# Mutating a minibinder against a HicA family toxin

The target was a bacterial addiction module toxin of the HicA family.

Target sequence: MTRLPVVRARDAVRALERAGFVVSRMSGSHCRMIHADDPSRAVTIPIHAGRDLKAGTLHAIVRQAGLSVEVFVSLL

Starting binder sequence: SEDEADEAYLAVLDAYNDFEEAGGIDLDAVRPSIERAVRILRRLPESDQRRIFSQLLQAVISNRQERAEEAVEAAVNQ

In silico complex, binder last:
Amino acid sequence: MTRLPVVRARDAVRALERAGFVVSRMSGSHCRMIHADDPSRAVTIPIHAGRDLKAGTLHAIVRQAGLSVEVFVSLL
Amino acid sequence: SEDEADEAYLAVLDAYNDFEEAGGIDLDAVRPSIERAVRILRRLPESDQRRIFSQLLQAVISNRQERAEEAVEAAVNQ
């Protein structure tokens, strides 16, 4: 069984870009990404430079993206 | 605004994560997180509050389902 690793916001953004998401809005505290093929698929990512994403937050991000944990990890 | 709604969602999600890390039972352990989330939510229109609650509920359900599946898998493998 694949478990989510500890990652930073930048790593999650990069993985989601590889999954077809693009940044639709960026602020100093968070980033919103939407899937290029289905803009109703939206993900919200907190931006805290130098800090790892909380595990529960990362799980929520992967879920919002509609990805399995295995697929998300393969895109890191 | 959309930024305020995103901020509220993340604050609510953060409170949920703190609660789960504290064992998922003791609400007093996460009172500051809950109070912060409520303060932010109260600034939003009711329709945004309902949408954010739905988003949080989906995250909670998914997390609980994943934890249950992991526990079953671990028990079967022993």

All structures and binding effects described here were predicted by computation, and none was measured in an experiment.

## Tyr9→Gln/Leu13→Asn

The first mutant changed two residues in helix 1 of the starting binder, the initial parent. Tyr9 had rested against the target's Thr44 and Gln64, hydrogen bonding to the latter, while Leu13 had touched its Thr57 and Ala60.

The pair was predicted to be harmful and was dropped. No reliable complex emerged. Two polar amides probably made poor substitutes for nonpolar surface, although their effects could not be separated.

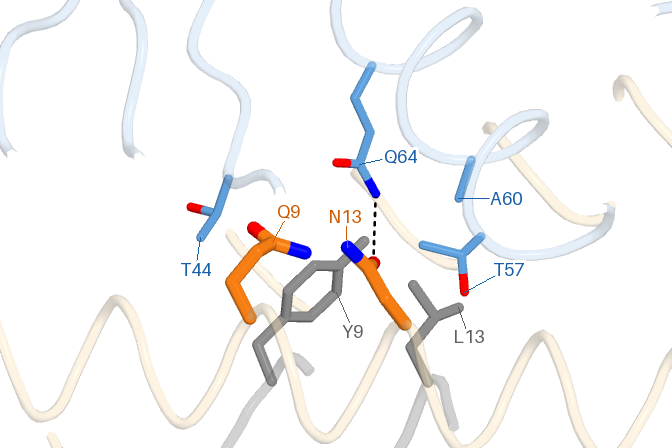
Tyr9→Gln/Leu13→Asn beside target Thr44, Thr57, Ala60 and Gln64, with old side chains gray, new ones orange and target residues blue. Each close-up shows one of several predicted models, with close polar atoms joined by dashes; the discussion ignores those that don't recur across predictions.

## Asp6→His/Ser62→His

Binder Asp6 had formed salt bridges with target Arg25 and Arg32, a hydrogen bond with His30, and close contacts with His30 and Thr44. Binder Ser62, in helix 3, had touched target Arg63.

Predicted affinity was far lower, so the parent stayed. The mutant could not be placed with confidence. Losing an acid between two arginines was a plausible cause, but His62 may have contributed.

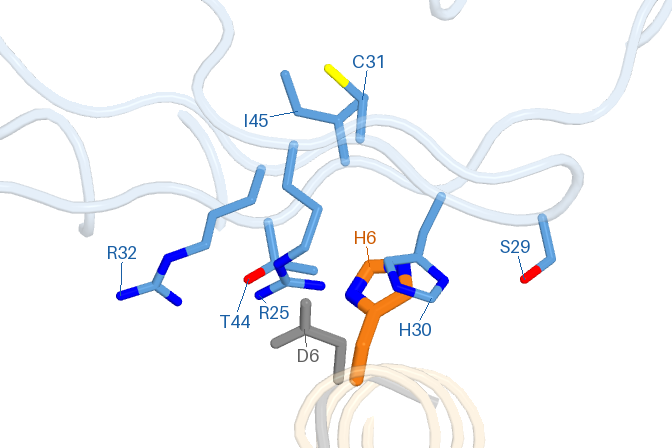
Asp6→His overlaid on the parent's pose, near target Arg25, His30, Arg32 and Thr44.

## Asp3→Asn

In helix 1, the binder's Asp3 had paired with target Arg25 and leaned on target His30. Replacing it with the matching amide was predicted to be harmless, but without a gain it was not kept.

Asn3 hydrogen bonded to Arg25, which may have compensated for the salt bridge. Elsewhere, binder Glu73 lost contact with target Met1.

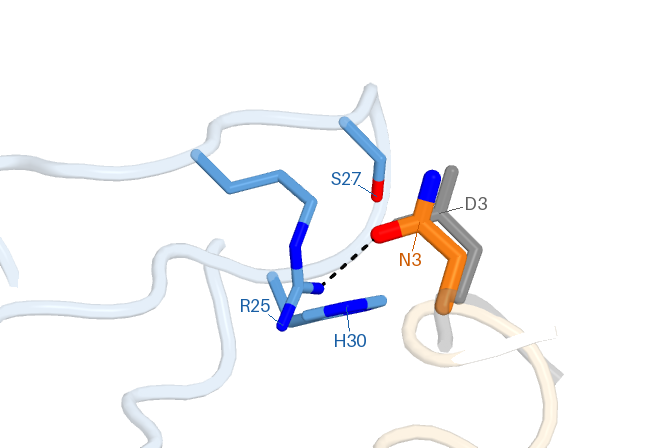
Asp3→Asn with target Arg25, Ser27 and His30.

## Glu66→Thr

Glu66, in binder helix 3, had made a hydrogen bond to target His59. With threonine there, predicted affinity was about the same, and the parent was retained. The shorter side chain found no lasting partner on the target, suggesting that the hydrogen bond had added little.

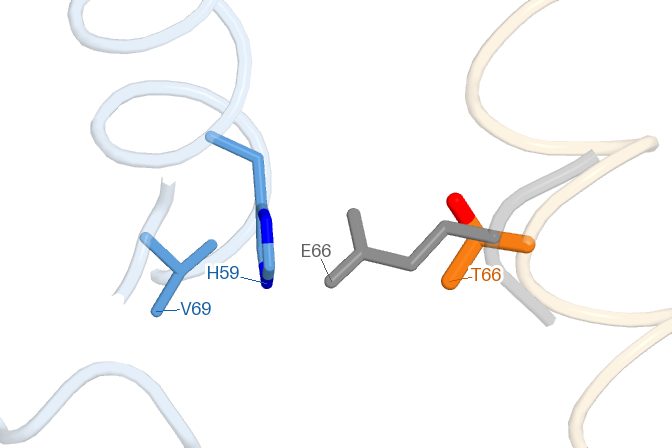
Glu66→Thr with target His59 and Val69.

## Asp14→Lys

This mutation reversed the charge of binder Asp14, a helix 1 residue that had formed a salt bridge with target Lys54. It was predicted to be very harmful and was discarded.

The binding geometry became uncertain. A charge reversal can both remove an attraction and add a repulsion, and placing one lysine opposite another probably accounted for much of the penalty.

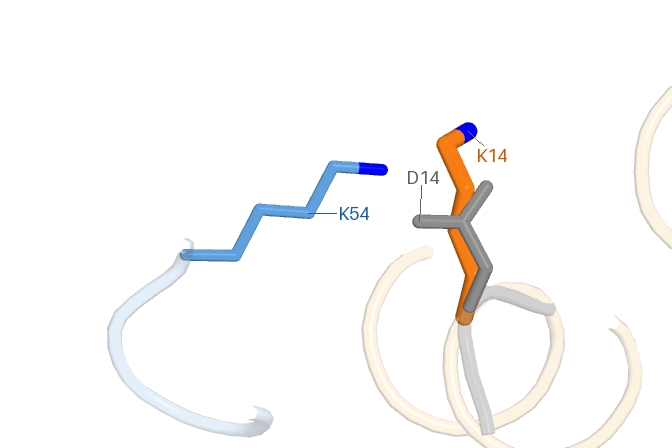
Asp14→Lys superimposed on the parent's pose beside target Lys54.

## Ser62→Tyr

The binder's small Ser62, which had lain against target Arg63, became a large aromatic residue. The change was predicted to be harmless and was not adopted. Tyr62 touched both His59 and Arg63 of the target, so the site appeared to have room for a ring without rewarding the extra contact.

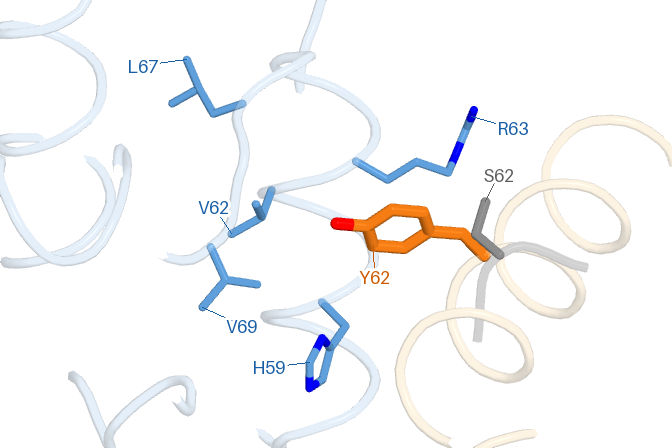
Ser62→Tyr among target His59, Val62, Arg63, Leu67 and Val69.

## Asp6→Asn

Here binder Asp6 was changed alone. It had bridged the target's Arg25 and Arg32 while also contacting its His30 and Thr44. Predicted affinity was lower, and the parent stood.

No dependable arrangement of the two chains was found. Because asparagine keeps nearly the shape of aspartate and can still hydrogen bond, the result pointed to the negative charge as the important feature.

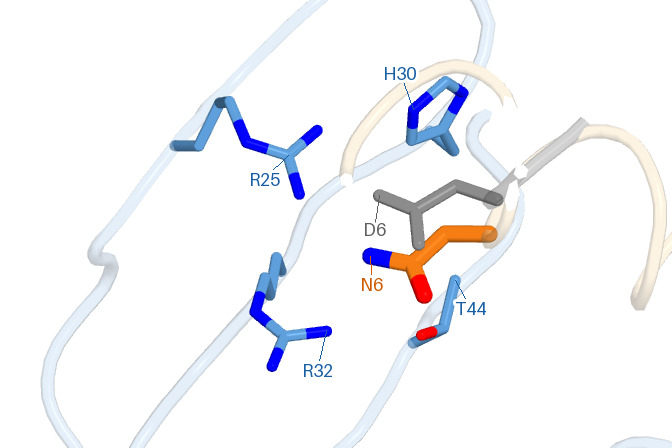
Asp6→Asn laid over the parent's pose, with target Arg25, His30, Arg32 and Thr44.

## Asp3→Gln/Leu10→Thr

Binder Asp3 had engaged target Arg25 and His30. Two turns along the same helix, Leu10 had nestled against target His30, Thr44 and Pro46.

The combination was predicted to be strongly harmful and was rejected. Its contacts could not be assigned. Since Asn3 had been tolerated, suspicion fell on Thr10, which is smaller, more polar and less suited to a helix than leucine, but neither mutation was tested alone.

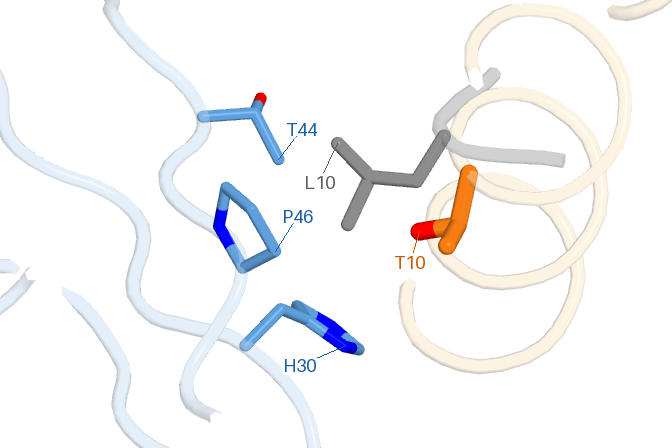
Leu10→Thr overlaid on the parent's pose against target His30, Thr44 and Pro46.

## Asn17→Lys

Asn17, further along binder helix 1, had sat against target Gly56 and hydrogen bonded to target Thr57. Lysine gave much lower predicted affinity and was not carried forward.

The mutant had no trustworthy binding mode. A long, positive side chain may have fitted poorly so close to the target's backbone and its Lys54.

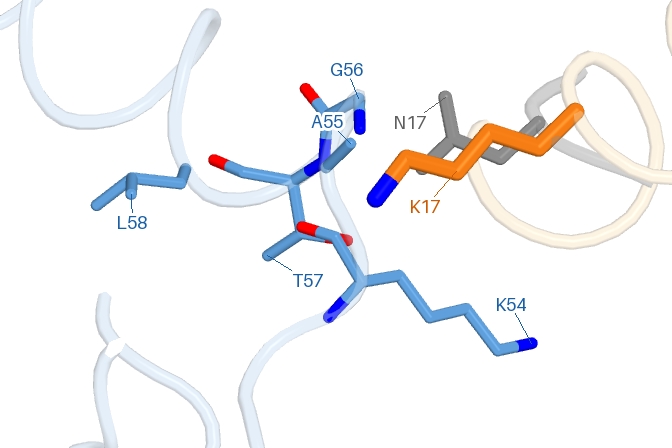
Asn17→Lys placed on the parent's pose, near target Lys54, Gly56 and Thr57.

## Gln58→Asp

Gln58, in binder helix 3, had made no persistent contact with the target. Aspartate was predicted to be harmless, and the parent remained in place. Asp58 did not engage the target either, which probably explained why the added charge made little difference.

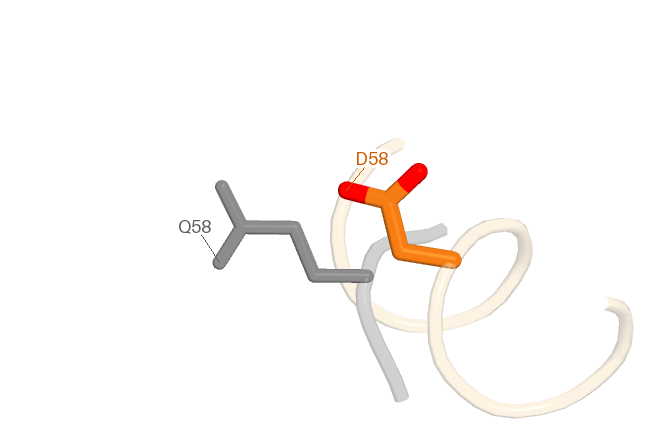
Gln58→Asp on the binder, with no target residue near enough to show.

## Glu2→Asp/Ala59→Leu

Binder Glu2, at the start of helix 1, had formed a salt bridge with target Arg25, whereas Ala59 in binder helix 3 had lacked a regular partner. Predicted affinity was essentially unchanged, and the pair was set aside.

Asp2 made a backbone hydrogen bond with Arg25, and Leu59 reached target His59 and Ala60. Meanwhile, binder Asp3, Asp14 and Glu73 lost their respective interactions with target His30, Lys54 and Met1. Gains and losses may have cancelled.

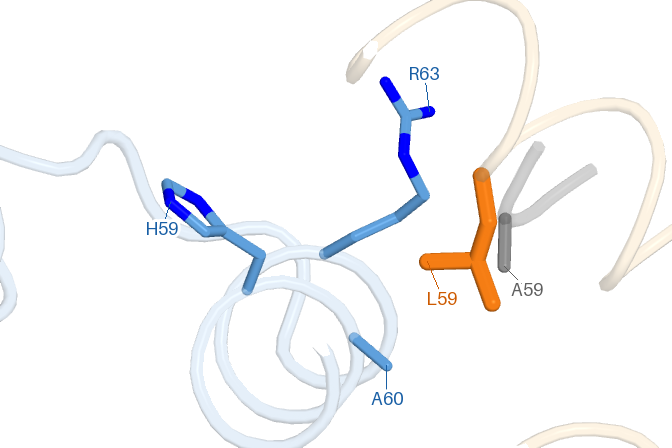
Ala59→Leu with target His59, Ala60 and Arg63.

## Glu70→Thr

The binder's Glu70, in helix 3, had touched target Met1 and formed a salt bridge with target Arg3. Threonine was predicted to be harmless and was not retained. It held neither contact, suggesting that this link to the target's N-terminus was dispensable.

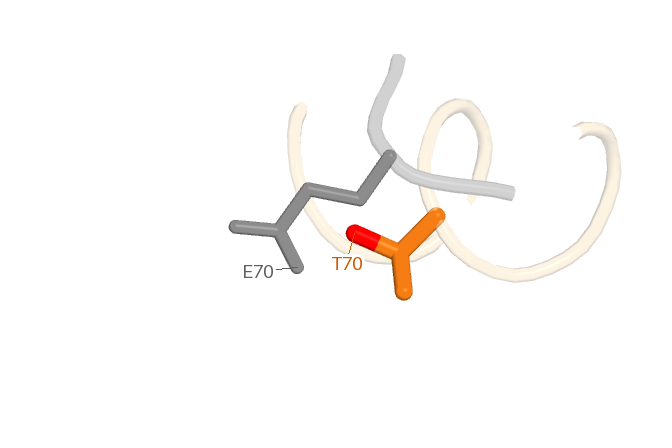
Glu70→Thr, with the parent binder superimposed on the mutant's pose.

## Glu73→Met

One turn further along, binder Glu73 had contacted only target Met1. Methionine left predicted affinity about level, so the parent was kept. Met73 formed no stable contact, perhaps because a chain end is often too mobile to offer a firm nonpolar surface.

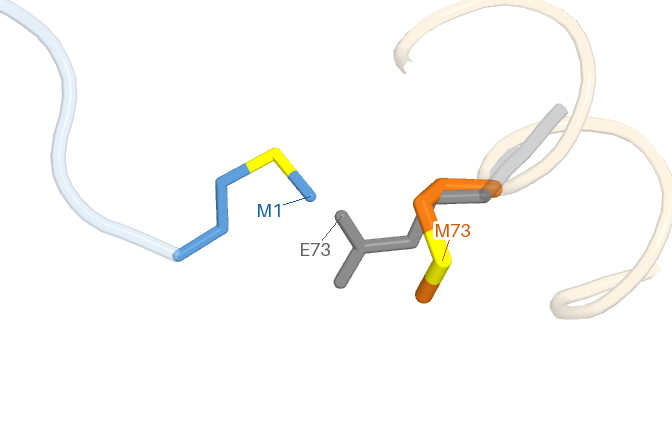
Glu73→Met near target Met1.

## Ile40→Leu

Ile40 lay in binder helix 2 and had no sustained contact with the target. Exchanging it for leucine was predicted to be helpful, and this mutant became the parent.

Leu40 also stayed clear of the target, and binder Glu73 lost its contact with target Met1, so the contacts did not explain the gain. Leucine's greater preference for helices, or a better fit within the binder, might have been responsible.

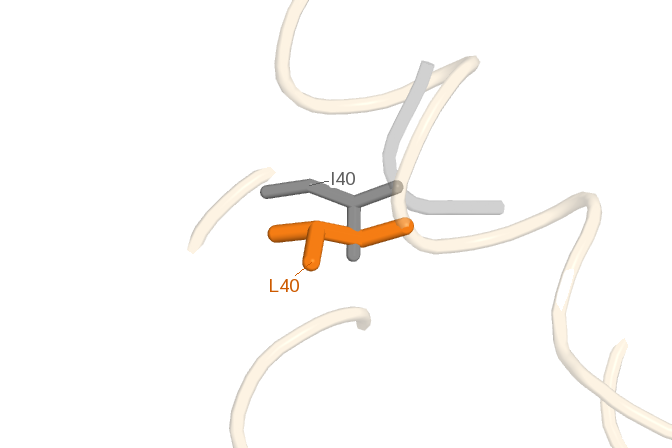
Ile40→Leu in the binder, with no target residue close enough to draw.

## Tyr9→Asn

In the new parent, Tyr9 had packed against target Thr44 and Gln64. Predicted affinity was lower with asparagine, and the mutation was dropped.

Asn9 only grazed those residues. Binder Glu2, Asp6 and Tyr16 gained interactions with target Arg32, Thr44 and Gly56, respectively, while binder Asp14 lost its salt bridge to target Lys54 and binder Asn17 its contact with Gly56. A small polar residue at position 9 probably covered the target surface too poorly.

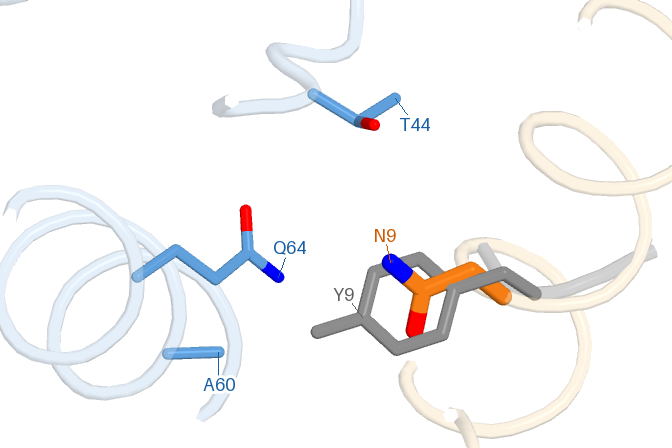
Tyr9→Asn with target Thr44, Ala60 and Gln64.

## Glu70→Gln

This mutation kept the length of binder Glu70 but removed its charge. The glutamate had touched target Met1 and paired with target Arg3.

Glutamine was predicted to be harmless, and the parent did not change. Gln70 merely brushed Arg3, which supported the inference from Thr70 that this salt bridge mattered little.

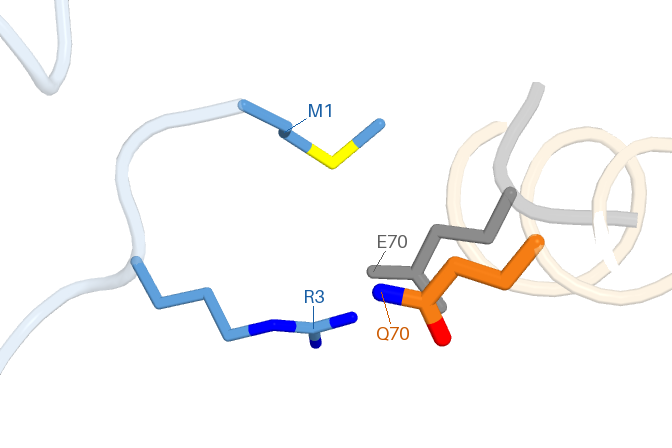
Glu70→Gln beside target Met1 and Arg3.

## Asn17→Asp/Asn63→His

Binder Asn17 had touched target Gly56 and hydrogen bonded to target Thr57. Asn63, in binder helix 3, had made no consistent contact. Together the mutations gave higher predicted affinity, and both joined Leu40 in the parent.

Asp17 lay against target Lys54 and Gly56, kept the Thr57 hydrogen bond, and added bonds to the backbone of Gly56 and Thr57. Binder His63 touched target Gly56 and His59. A carboxylate suits the free backbone NH groups at the start of a helix, especially near a lysine, which would also explain why Lys17 had fared badly. Still, either mutation could have supplied the gain.

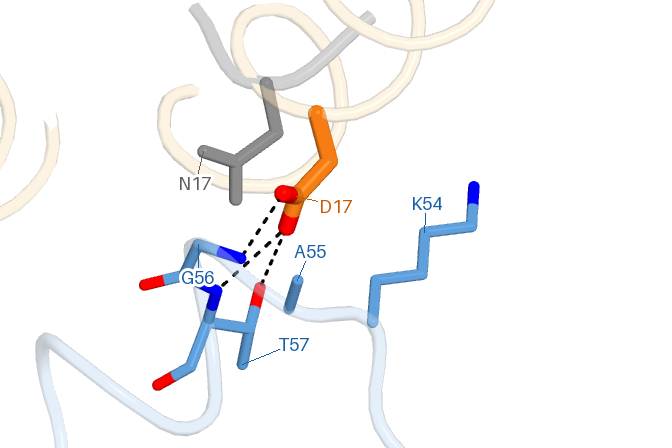
Asn17→Asp with target Lys54, Ala55, Gly56 and Thr57.

## Asp3→Leu/Ala59→His

Binder Asp3 had formed a salt bridge with target Arg25 and touched target His30. Binder Ala59 had lightly contacted the target's His59, Ala60 and Arg63.

This mutant was predicted to be severely harmful and was abandoned. It yielded no convincing complex. Leu3 could not offer the side-chain hydrogen bonding of aspartate or asparagine, and His59 of the binder may have fitted less well than alanine or leucine. The blame could not be divided.

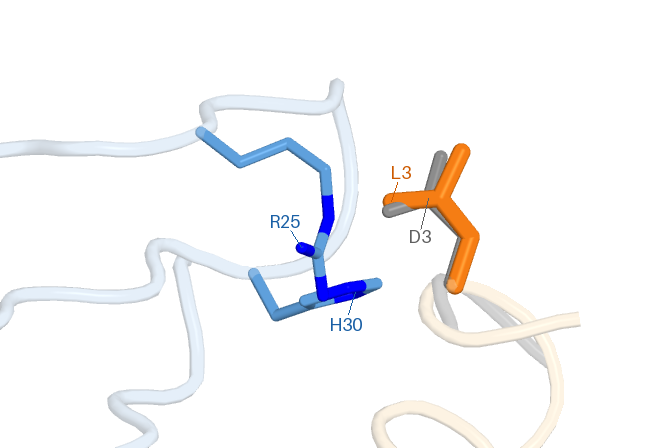
Asp3→Leu laid over the parent's pose beside target Arg25 and His30.

## Tyr9→Leu/Gln58→Asp

In this parent, Tyr9 had touched and hydrogen bonded to target Gln64, and binder Gln58 had just reached target Arg63. Predicted affinity was far higher, and both mutations were kept.

Leu9 made only faint contact with target Thr44 and Gln64, while Asp58 settled against Arg63. Binder Glu2 gained packing and a salt bridge with target Arg32, and binder Asp3 a hydrogen bond to target His30. Binder Asp14 and Asp18 lost their salt bridges to target Lys54, and binder His63 left target Gly56.

Leucine's own contacts hardly explained so large a gain, though a compact nonpolar residue may have let helix 1 seat better. Asp58 alone had been neutral, but in a different parent where it did not touch the target, so the credit belonged to the pair.

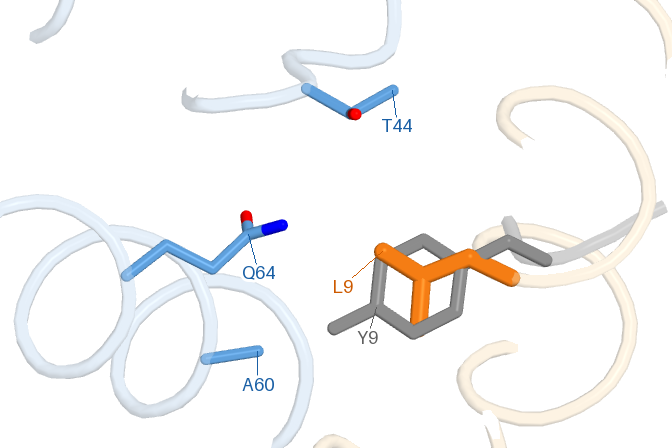
Tyr9→Leu with target Thr44, Ala60 and Gln64.

## Tyr9→Leu/Asn17→Asp/Ile40→Leu/Gln58→Asp/Asn63→His

The best design carried these five mutations. Its predicted affinity was far higher than that of the starting binder, and its interface was modelled with confidence.

Final binder sequence: SEDEADEALLAVLDAYDDFEEAGGIDLDAVRPSIERAVRLLRRLPESDQRRIFSQLLDAVISHRQERAEEAVEAAVNQ

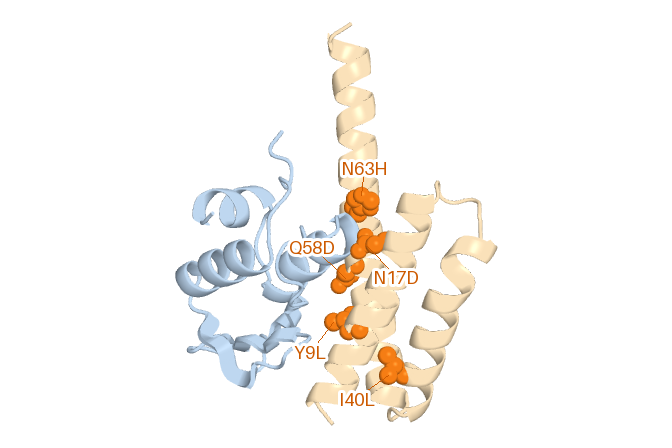
The whole final complex, with the target pale blue, the binder pale orange and the side chains that differ from the start as orange spheres.

## What the predictions favored against this target

Binder helix 1 appeared to carry the interface. The predictions favored an acidic cluster of Glu2, Asp3 and Asp6 facing the target's Arg25, His30 and Arg32. Charge mattered most clearly at position 6, while position 3 also accepted asparagine. In the middle of the helix, the best design had leucines at 9, 10 and 13, with Leu10 against target His30, Thr44 and Pro46, and Leu13 against target Ala60. Binder Asp17 bonded to the backbone of target Gly56 and Thr57, and binder Glu21 paired with target Lys54.

Helix 3 was more forgiving, with single mutations at binder positions 62, 66, 70 and 73 predicted to be harmless. Its Asp58, against target Arg63, and its His63, against target Ala55 and His59, were each favored as part of a pair. Leucine was also preferred at binder position 40, away from the interface.

The predictions argued against neutralizing binder Asp6, putting lysine at 14 or 17, and placing a small polar residue at 9. On the less direct evidence of double mutants, they also discouraged polar replacements for Leu10 and Leu13, and leucine at 3 combined with histidine at 59.